The target is a Streptomyces protein containing a CobW/HypB/UreG nucleotide-binding domain. Its binding site is a largely helical surface, where a patch of leucines is bordered by acidic side chains and short loops.

Target sequence: MQVHELSVAIVGGLHADARKAAVARLLADVPGSVALHHDLATAVAGTVVRTVSDAGGILSAGEAPLVNDCACCALREDLVPELRRLADAGQARLAIVELWDSVEPKAMAEVVTAGGLTVTGVLTAVDPALLLPYLGNGDDLAERGLAAAATDQRTVADTFARQLEYATVLALVDSPDADDEDRELLAQLHPTARQDSTSRPPTRPSTRRARCCRPRPTRTACPPSCGTGAAPSTRNGCTRRWRT

Starting design, a 94-residue minibinder: GLSRRRILILTFQNLMFLSKEMVDNNDALSEEEKVRKYKMHKKIMKVVMSDLKMHLEEGKSLDELREAAKAKFGEENDEFINRSYDEAKKVLGL

Backbone model:
């Protein structure tokens, strides 16, 4: 079995339109690529729906049953078996793992690496016009329908900050609502090559950032299993809300 | 300690919450005035983040940089500027 012949790129982010555009661009630009997506929103129906797609459309679909009433746990248990099935079939050279809205890339990169697969890139898709509204949004994910489990206590702001921090590349969409200040602030936070819907995505691995931690299934939520707890946004009086 | 990227992201996030607090809770402001203040706060945040990077990379004094920023943006912005550099210091543990 030649696990290291399938490369994995992780594409995440709370900005769903930007994320879907980034995935579509990779599919169009990288021959032999497929996208794997687990839709945690379907957990209300009792399963997490998975799809595998290429540039031409959906290639297959399936379901992952909930584990301990936790959608993110279902994702964790389904992800590596599906990636290994793709590797064993020998049809794809790159699997693009599109993370659902609030899923954090660090935990998923750790899961993939522990499964013996190579993560070659970690991208967070960003709409520059939504940078400030999301970094300043202290709402609970649950209030926005974005919780990964019933006990998810994460906020939009903290989740987005961790998605930005862990990514080695920010995949930017062309956003007519963004001004120059939005773009300049984003560049200051993460000085990487800008990518838009017309840019070629990186295919090189970001192995320094995908250093292994031992993976384990989470019991109740998908957030980082080893969070620092350094900056809960609620300490700053987050009674105000920005609609997302 | 925190990584450089984490310091920048946390500080930026704290500045955003500060901006929202100061603008959204001021019932005396019209919607047009709130828009103008948010735009000014974005320009100030750009300067604060650039200054934080200079502090981290070159050891420039945040106190001196704060006073230069206050001179640049006018007295009506002193409170947001002072509190913004305080947020940066807080993240740094200063």
């Amino acid at each position: 079995m030649q696990v290291h012949e399938l490369s994995v790129a992780i594409v995440g982010g709370l900005h769903a339109d930007a994320r879907k555009a980034a995935v579509a661009r990779l599919l169009a630009d990288v021959p032999g690529s497929v996208a794997l997506h687990h839709d945690l929103a379907t957990a209300v129906a009792g399963t997490v729906v998975r799809t595998v797609s290429d540039a031409g459309g959906i290639l297959s679909a399936g379901e992952a049953p909930l584990v301990n009433d936790c959608a993110c746990c279902a994702l964790r248990e389904d992800l590596v078996p599906e990636l290994r099935r793709l590797a064993d079939a020998g049809q794809a050279r790159l699997a693009i793992v599109e993370l659902w809205d609030s899923v954090e890339p660090k935990a998923m990169a750790e899961v993939v690496t522990a499964g013996g697969l190579t993560v070659t890139g970690v991208l967070t898709a960003v709409d520059p016009a939504l940078l400030l509204p999301y970094l300043g949004n202290g709402d609970d994910l649950a209030e926005r329908g974005l919780a990964a489990a019933a006990t998810d206590q994460r906020t939009v702001a903290d989740t987005f900050a961790r998605q930005l921090e862990y990514a080695t590349v920010l995949a930017l969409v062309d956003s007519p609502d963004a001004d120059d200040e939005d773009r300049e602030l984003l560049a200051q936070l993460h000085p990487t090559a800008r990518q838009d819907s017309t840019s070629r995505p990186p295919t090189r691995p970001s192995t320094r950032r995908a250093r292994c931690c031992r993976p384990r299934p989470t019991r109740t939520a998908c957030p980082p299993s080893c969070g620092t707890g350094a900056a809960p946004s609620t300490r700053n009086g987050c009674t105000r809300r920005w609609r997302t | 300690g925190l990584s450089r990227r984490r310091i920048l992201i946390l500080t930026f996030q704290n500045l955003m919450f500060l901006s929202k607090e100061m603008v959204d809770n001021n019932d005396a402001l019209s919607e047009e005035e709130k828009v103008r203040k948010y735009k000014m706060h974005k320009k100030i945040m750009k300067v604060v983040m650039s200054d934080l990077k200079m502090h981290l990379e070159e050891g420039k004094s945040l106190d001196e940089l704060r006073e230069a920023a206050k001179a640049k943006f006018g007295e009506e912005n002193d409170e947001f500027i002072n509190r913004s550099y305080d947020e940066a210091k807080k993240v740094l543990g200063l």

All structures and binding effects described here are computed estimates, and none has been tested by experiment.

The target's L131, L132, L135, L164, L185 and L189 form the hydrophobic patch. Around it lie D158, E165, the acidic group of D179, E181, D182 and E184, and a loop through N137 and G138. The binder meets this surface with its first two helices. Each mutant is compared with the baseline, meaning the best design so far, which is initially the starting design. Substitutions always refer to the binder.

E21K, in helix 1, is predicted to leave affinity for the target as it is. Neither the glutamate nor the lysine keeps a stable contact with the target, which probably explains why reversing the charge matters so little. Nearby, binder Q13 loses its packing against target A157, and binder F17 against target N137, at no evident cost. The baseline keeps E21.

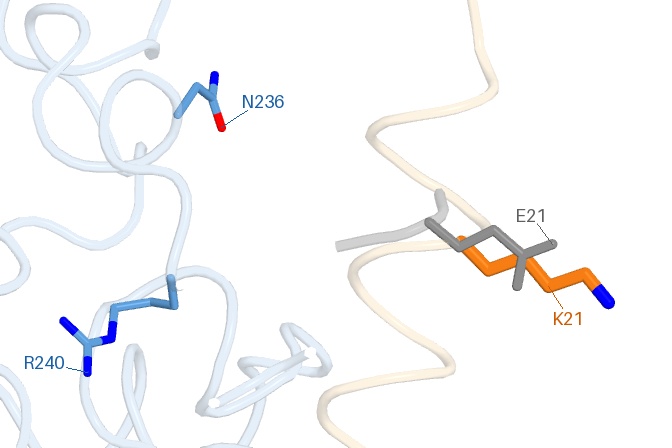
E21K near target N236 and R240, with the old side chain in gray, the new one in orange and target residues in blue. These views use one predicted model apiece and draw its polar contacts as dashes; the text goes by what most predictions agree on, which may be fewer bonds.

R6Y, in helix 1, weakens predicted binding. The arginine both rests against target E165 and forms a salt bridge with it. Tyrosine still touches E165 but has no positive charge to pair with the carboxylate. The lost salt bridge is a likely cause, although the binder also shifts on the target, and its R5 gains a hydrogen bond to the backbone of target L164. R6 stays.

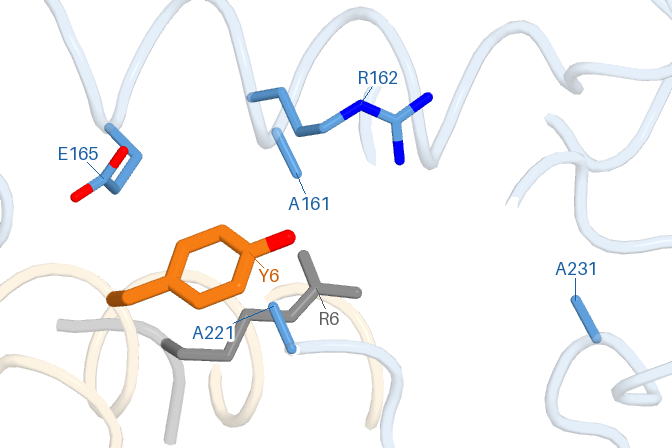
R6Y, shown with target A161, R162 and E165.

After M16A, in helix 1, the binder is expected to hold the target far more tightly than the baseline does. Methionine lies against target L132, whereas alanine contacts target L135, and binder M45 from helix 2 now reaches L132. A plausible reading is that the long methionine crowds the interface, and a methyl group lets both helices settle onto the leucines. M16A enters the baseline.

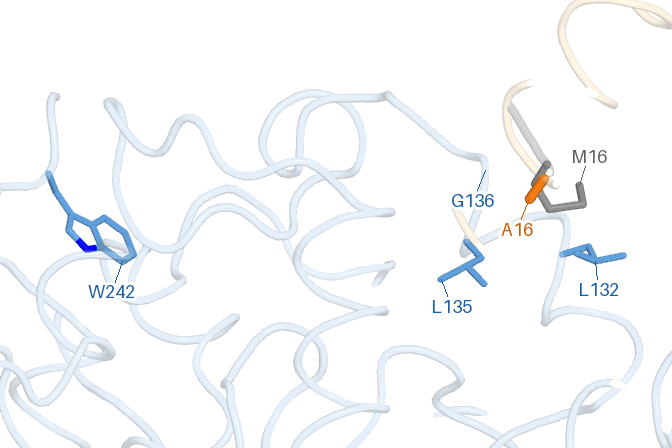
M16A among target L132, L135, G136 and W242.

The computed effect of K46V, in helix 2, is an improvement in binding. Lysine forms salt bridges with target E181 and E184. Valine gives these up but packs against both glutamates and target L185, while its backbone makes a hydrogen bond to target Q188. Exposed salt bridges often contribute little because water competes for the charges, so added nonpolar contact may outweigh them. Elsewhere, binder Q13 trades its hydrogen bonds to the target backbone for one to D158, and binder K42 gains packing against target D182. K46V is carried forward.

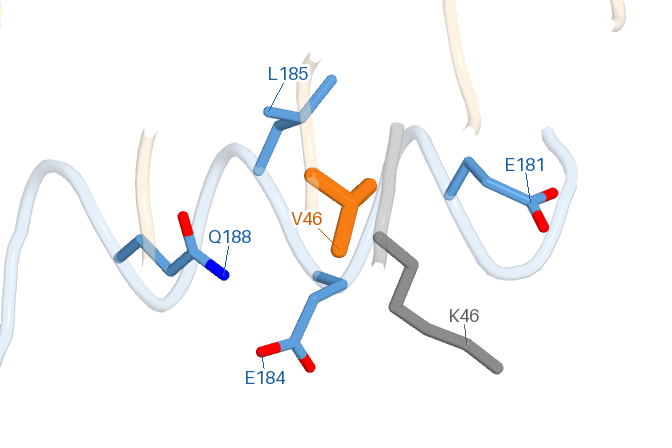
K46V beside target E181, E184, L185 and Q188.

With N14R, in helix 1, predicted affinity stays about the same. Neither side chain engages the target steadily, so the added charge seems to find no partner, even with acidic residues bordering the site. Neighboring binder Q13 loses its packing against target L135 and A157. The substitution is not kept.

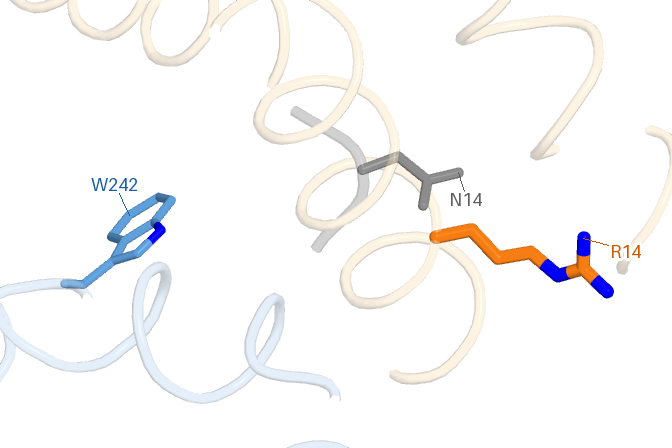
N14R, shown with target W242.

Q13Y, in helix 1, leaves modeled binding essentially unchanged. Glutamine touches target L135 and A157 and forms a hydrogen bond to D158. Tyrosine retains these interactions, adds packing against target D158, W242 and R243, and makes a hydrogen bond to R241. Binder I9 also reaches W242, but binder A16 and K42 lose packing against target L135 and D182, respectively. The gains and losses may cancel, and the baseline retains Q13.

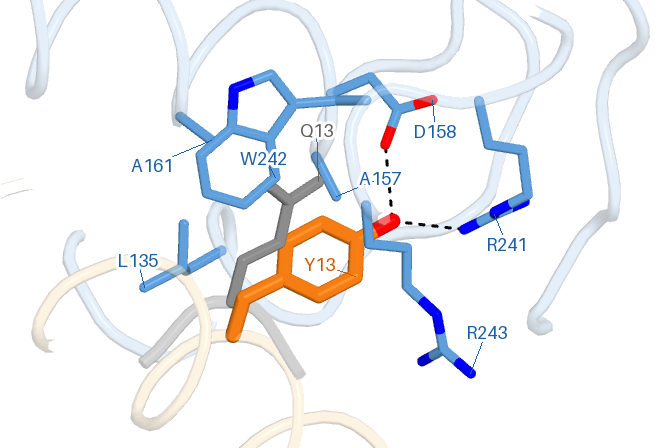
Q13Y with target L135, A157, D158, R241, W242 and R243.

After F12L, in helix 1, the binder is predicted to grip the target more tightly than the baseline does. Phenylalanine sits among target L131, L132, L135, L185 and L189, and leucine keeps all of these but L131. Binder M45 now reaches target L185, while binder Q13 regains hydrogen bonds to the backbone of target L135 and A157, giving up its D158 bond and A157 packing. The smaller, branched side chain may fit the patch better than a rigid ring. F12L joins M16A and K46V in the baseline.

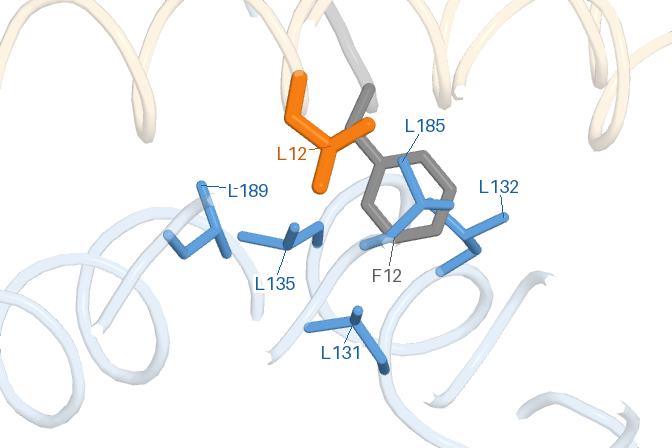
F12L amid target L131, L132, L135, L185 and L189.

Judged against this baseline, the predicted effect of I9T, in helix 1, is neutral. Isoleucine spans target A161, L164, E165 and L189, while the smaller, more polar threonine touches only A161. The binder shifts, and its Q13 switches from the target backbone to D158. The contacts do not explain why losing this much packing is tolerated. I9 is retained.

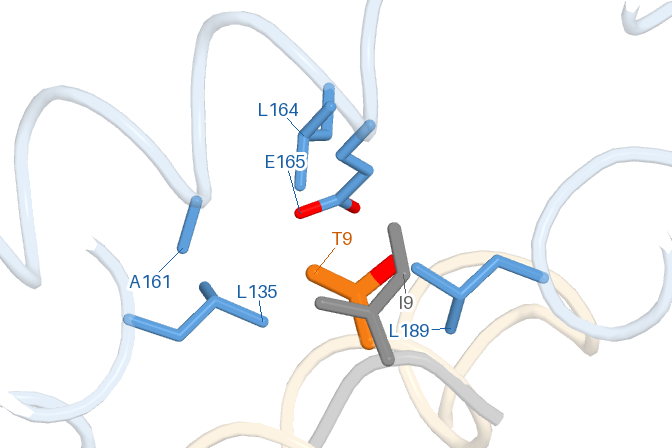
I9T with target A161, L164, E165 and L189.

L10I, in helix 1, makes no appreciable difference to computed affinity. It exchanges one hydrophobic isomer for another at a position without lasting target contact, so there is probably little to disturb. Binder Q13 gains packing against target A157, and binder M45 loses it against target L185. The baseline is unchanged.

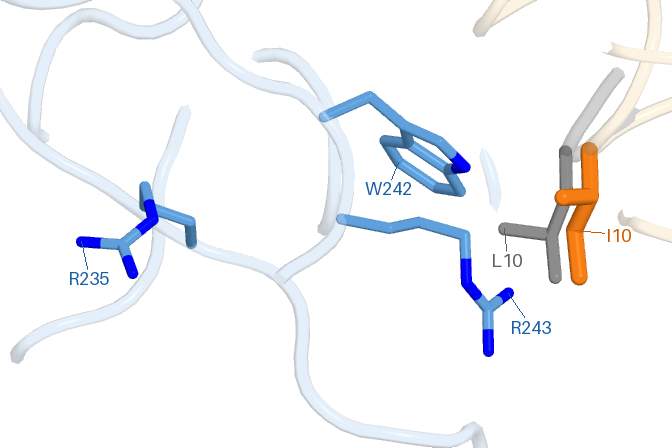
L10I, shown with target R235, W242 and R243.

K53A, in helix 2, is expected to leave binding as it is. Lysine only grazes target Q188, and alanine has no persistent contact. Although the binder repositions and its M45 leaves target L185, the result suggests that this peripheral lysine contributes little. The substitution is set aside.

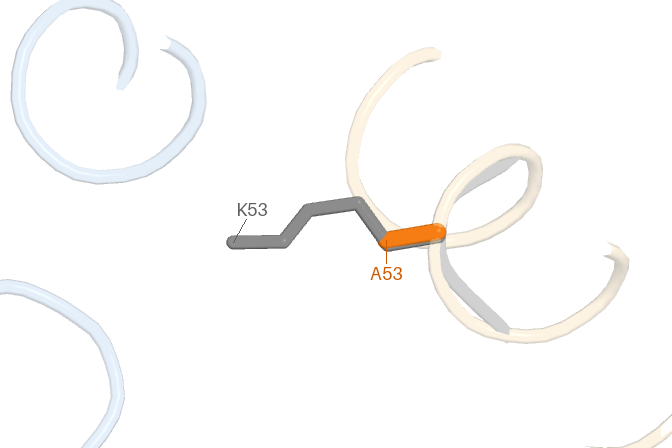
K53A, with the old binder overlaid on the new pose and no target residue close enough to draw.

After F17I, in helix 1, the modeled binder holds on about as tightly as the baseline. The phenyl ring covers target G136, N137, G138 and A157, whereas isoleucine reaches only G136. The ring's broader contact along the loop therefore appears to be worth less than its extent would suggest. F17 remains.

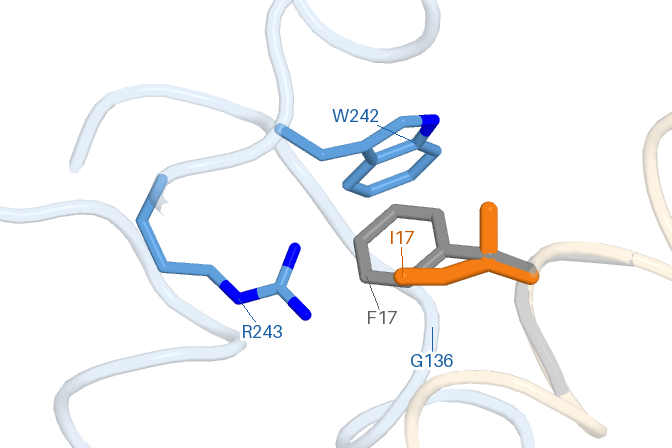
F17I with target G136, W242 and R243, the old binder overlaid on the new pose.

The effect of L8D, in helix 1, on predicted binding is neutral. Both side chains merely brush target Q188 and L189. Burying a carboxylate against leucine would usually be costly, so this position probably remains exposed to water. The backbone of binder V46 loses its hydrogen bond to Q188 with no clear penalty. The baseline keeps L8.

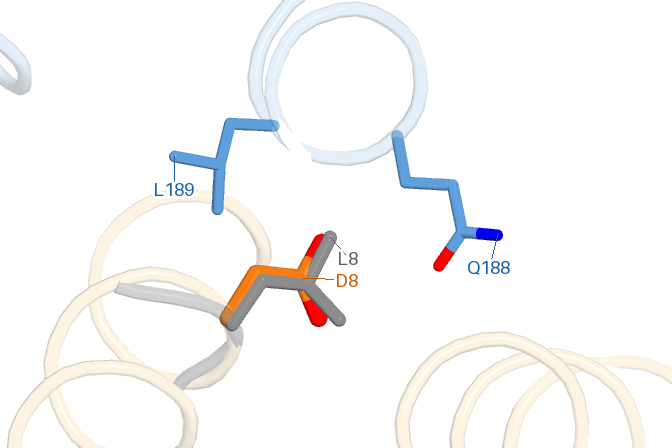
L8D beside target Q188 and L189, the old binder overlaid on the new pose.

V91Y, in helix 4, leaves predicted affinity where it was. The position lies outside the two contacting helices, and neither residue settles against the target, which likely accounts for the result. Elsewhere, binder Q13 gains contact with target A157, the backbone of binder S50 bonds to target Q188, and binder M45 loses target L185. V91Y is not adopted.

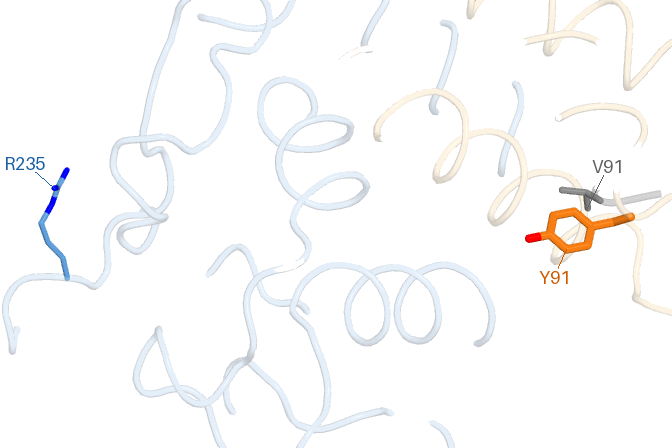
V91Y, shown with target R235.

R5V, in helix 1, neither strengthens nor weakens computed binding appreciably. Arginine donates hydrogen bonds to the backbone of target E165 and A167 and lies against E165 and H190. Valine keeps only the H190 contact. Binder L8 now packs against target L189 and P191, which may compensate. Binder Q13 again switches from the target backbone to D158, and binder V46 loses its bond to target Q188. R5 stays.

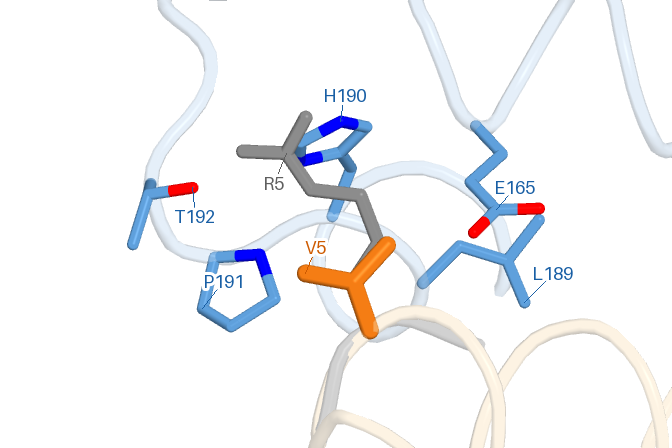
R5V with target E165, L189, H190 and P191, the old binder overlaid on the new pose.

After R5Y, the predicted hold on the target is about as tight as the baseline's. Tyrosine replaces arginine's hydrogen bonds with one to the backbone of target L164, and its packing extends beyond E165 and H190 to L164 and L189. Together with the valine result, this suggests that position 5 needs neither a positive charge nor those particular hydrogen bonds. The baseline is unchanged.

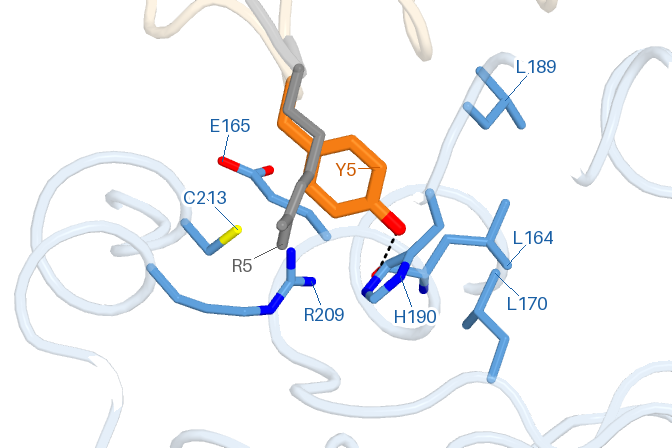
R5Y among target L164, E165, L189 and H190.

F17K, in helix 1, is predicted to leave binding much as it is. Lysine gives up the ring's contacts with target N137, G138 and A157 and only skims G136. The binder shifts, its K20 loses a hydrogen bond to the G136 backbone, and its Q13 exchanges bonds to the target backbone for a D158 bond and A157 packing. As with isoleucine, the loop contact appears dispensable. F17K is not carried forward.

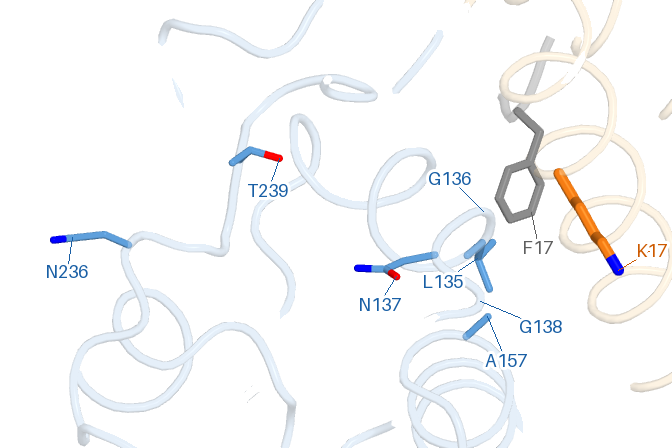
F17K near target G136, N137, G138 and A157.

The modeled effect of K42H, in helix 2, on binding is neutral. Histidine preserves lysine's packing against target L132 and E181 but, being shorter and mostly uncharged at neutral pH, lacks its salt bridges to D179 and D182. Binder Q13 also gains contact with target A157. As at position 46, charge pairing with this acidic group seems to add little. K42 is retained.

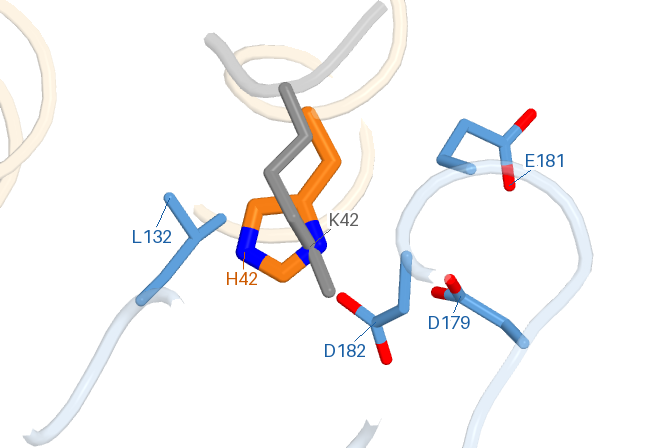
K42H with target L132, D179, E181 and D182.

The best design overall combines F12L, M16A and K46V. It is predicted to bind far better than the starting design, and its interface is modeled with confidence.

Final sequence: GLSRRRILILTLQNLAFLSKEMVDNNDALSEEEKVRKYKMHKKIMVVVMSDLKMHLEEGKSLDELREAAKAKFGEENDEFINRSYDEAKKVLGL

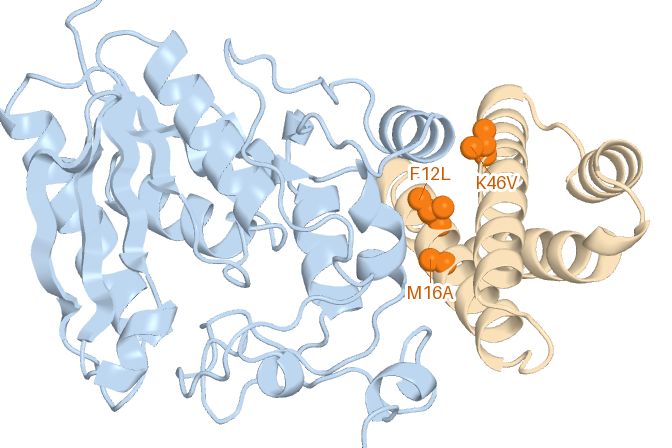
The final complex, with the target in pale blue, the binder in pale orange and the side chains changed by F12L, M16A and K46V as orange spheres.

For this target, the predictions favor a close hydrophobic fit over L132, L135, L185 and L189. Binder positions 12, 16 and 46 carry that fit, supported by M45 and M49. Leucine is preferred to phenylalanine at 12, alanine is strongly preferred to methionine at 16, and valine is preferred to lysine at 46. The shared lesson appears to be that compact nonpolar side chains suit this patch. At its edge, the predictions favor arginine at binder position 6, paired with target E165.

Binder positions 5, 9, 13, 17 and 42 also touch the target but tolerate the replacements tried, at least one at a time. The predictions argue against bulk at 12 and 16, against replacing the charge at 6 with tyrosine, and against keeping salt bridges at 46 at the expense of packing against target L185.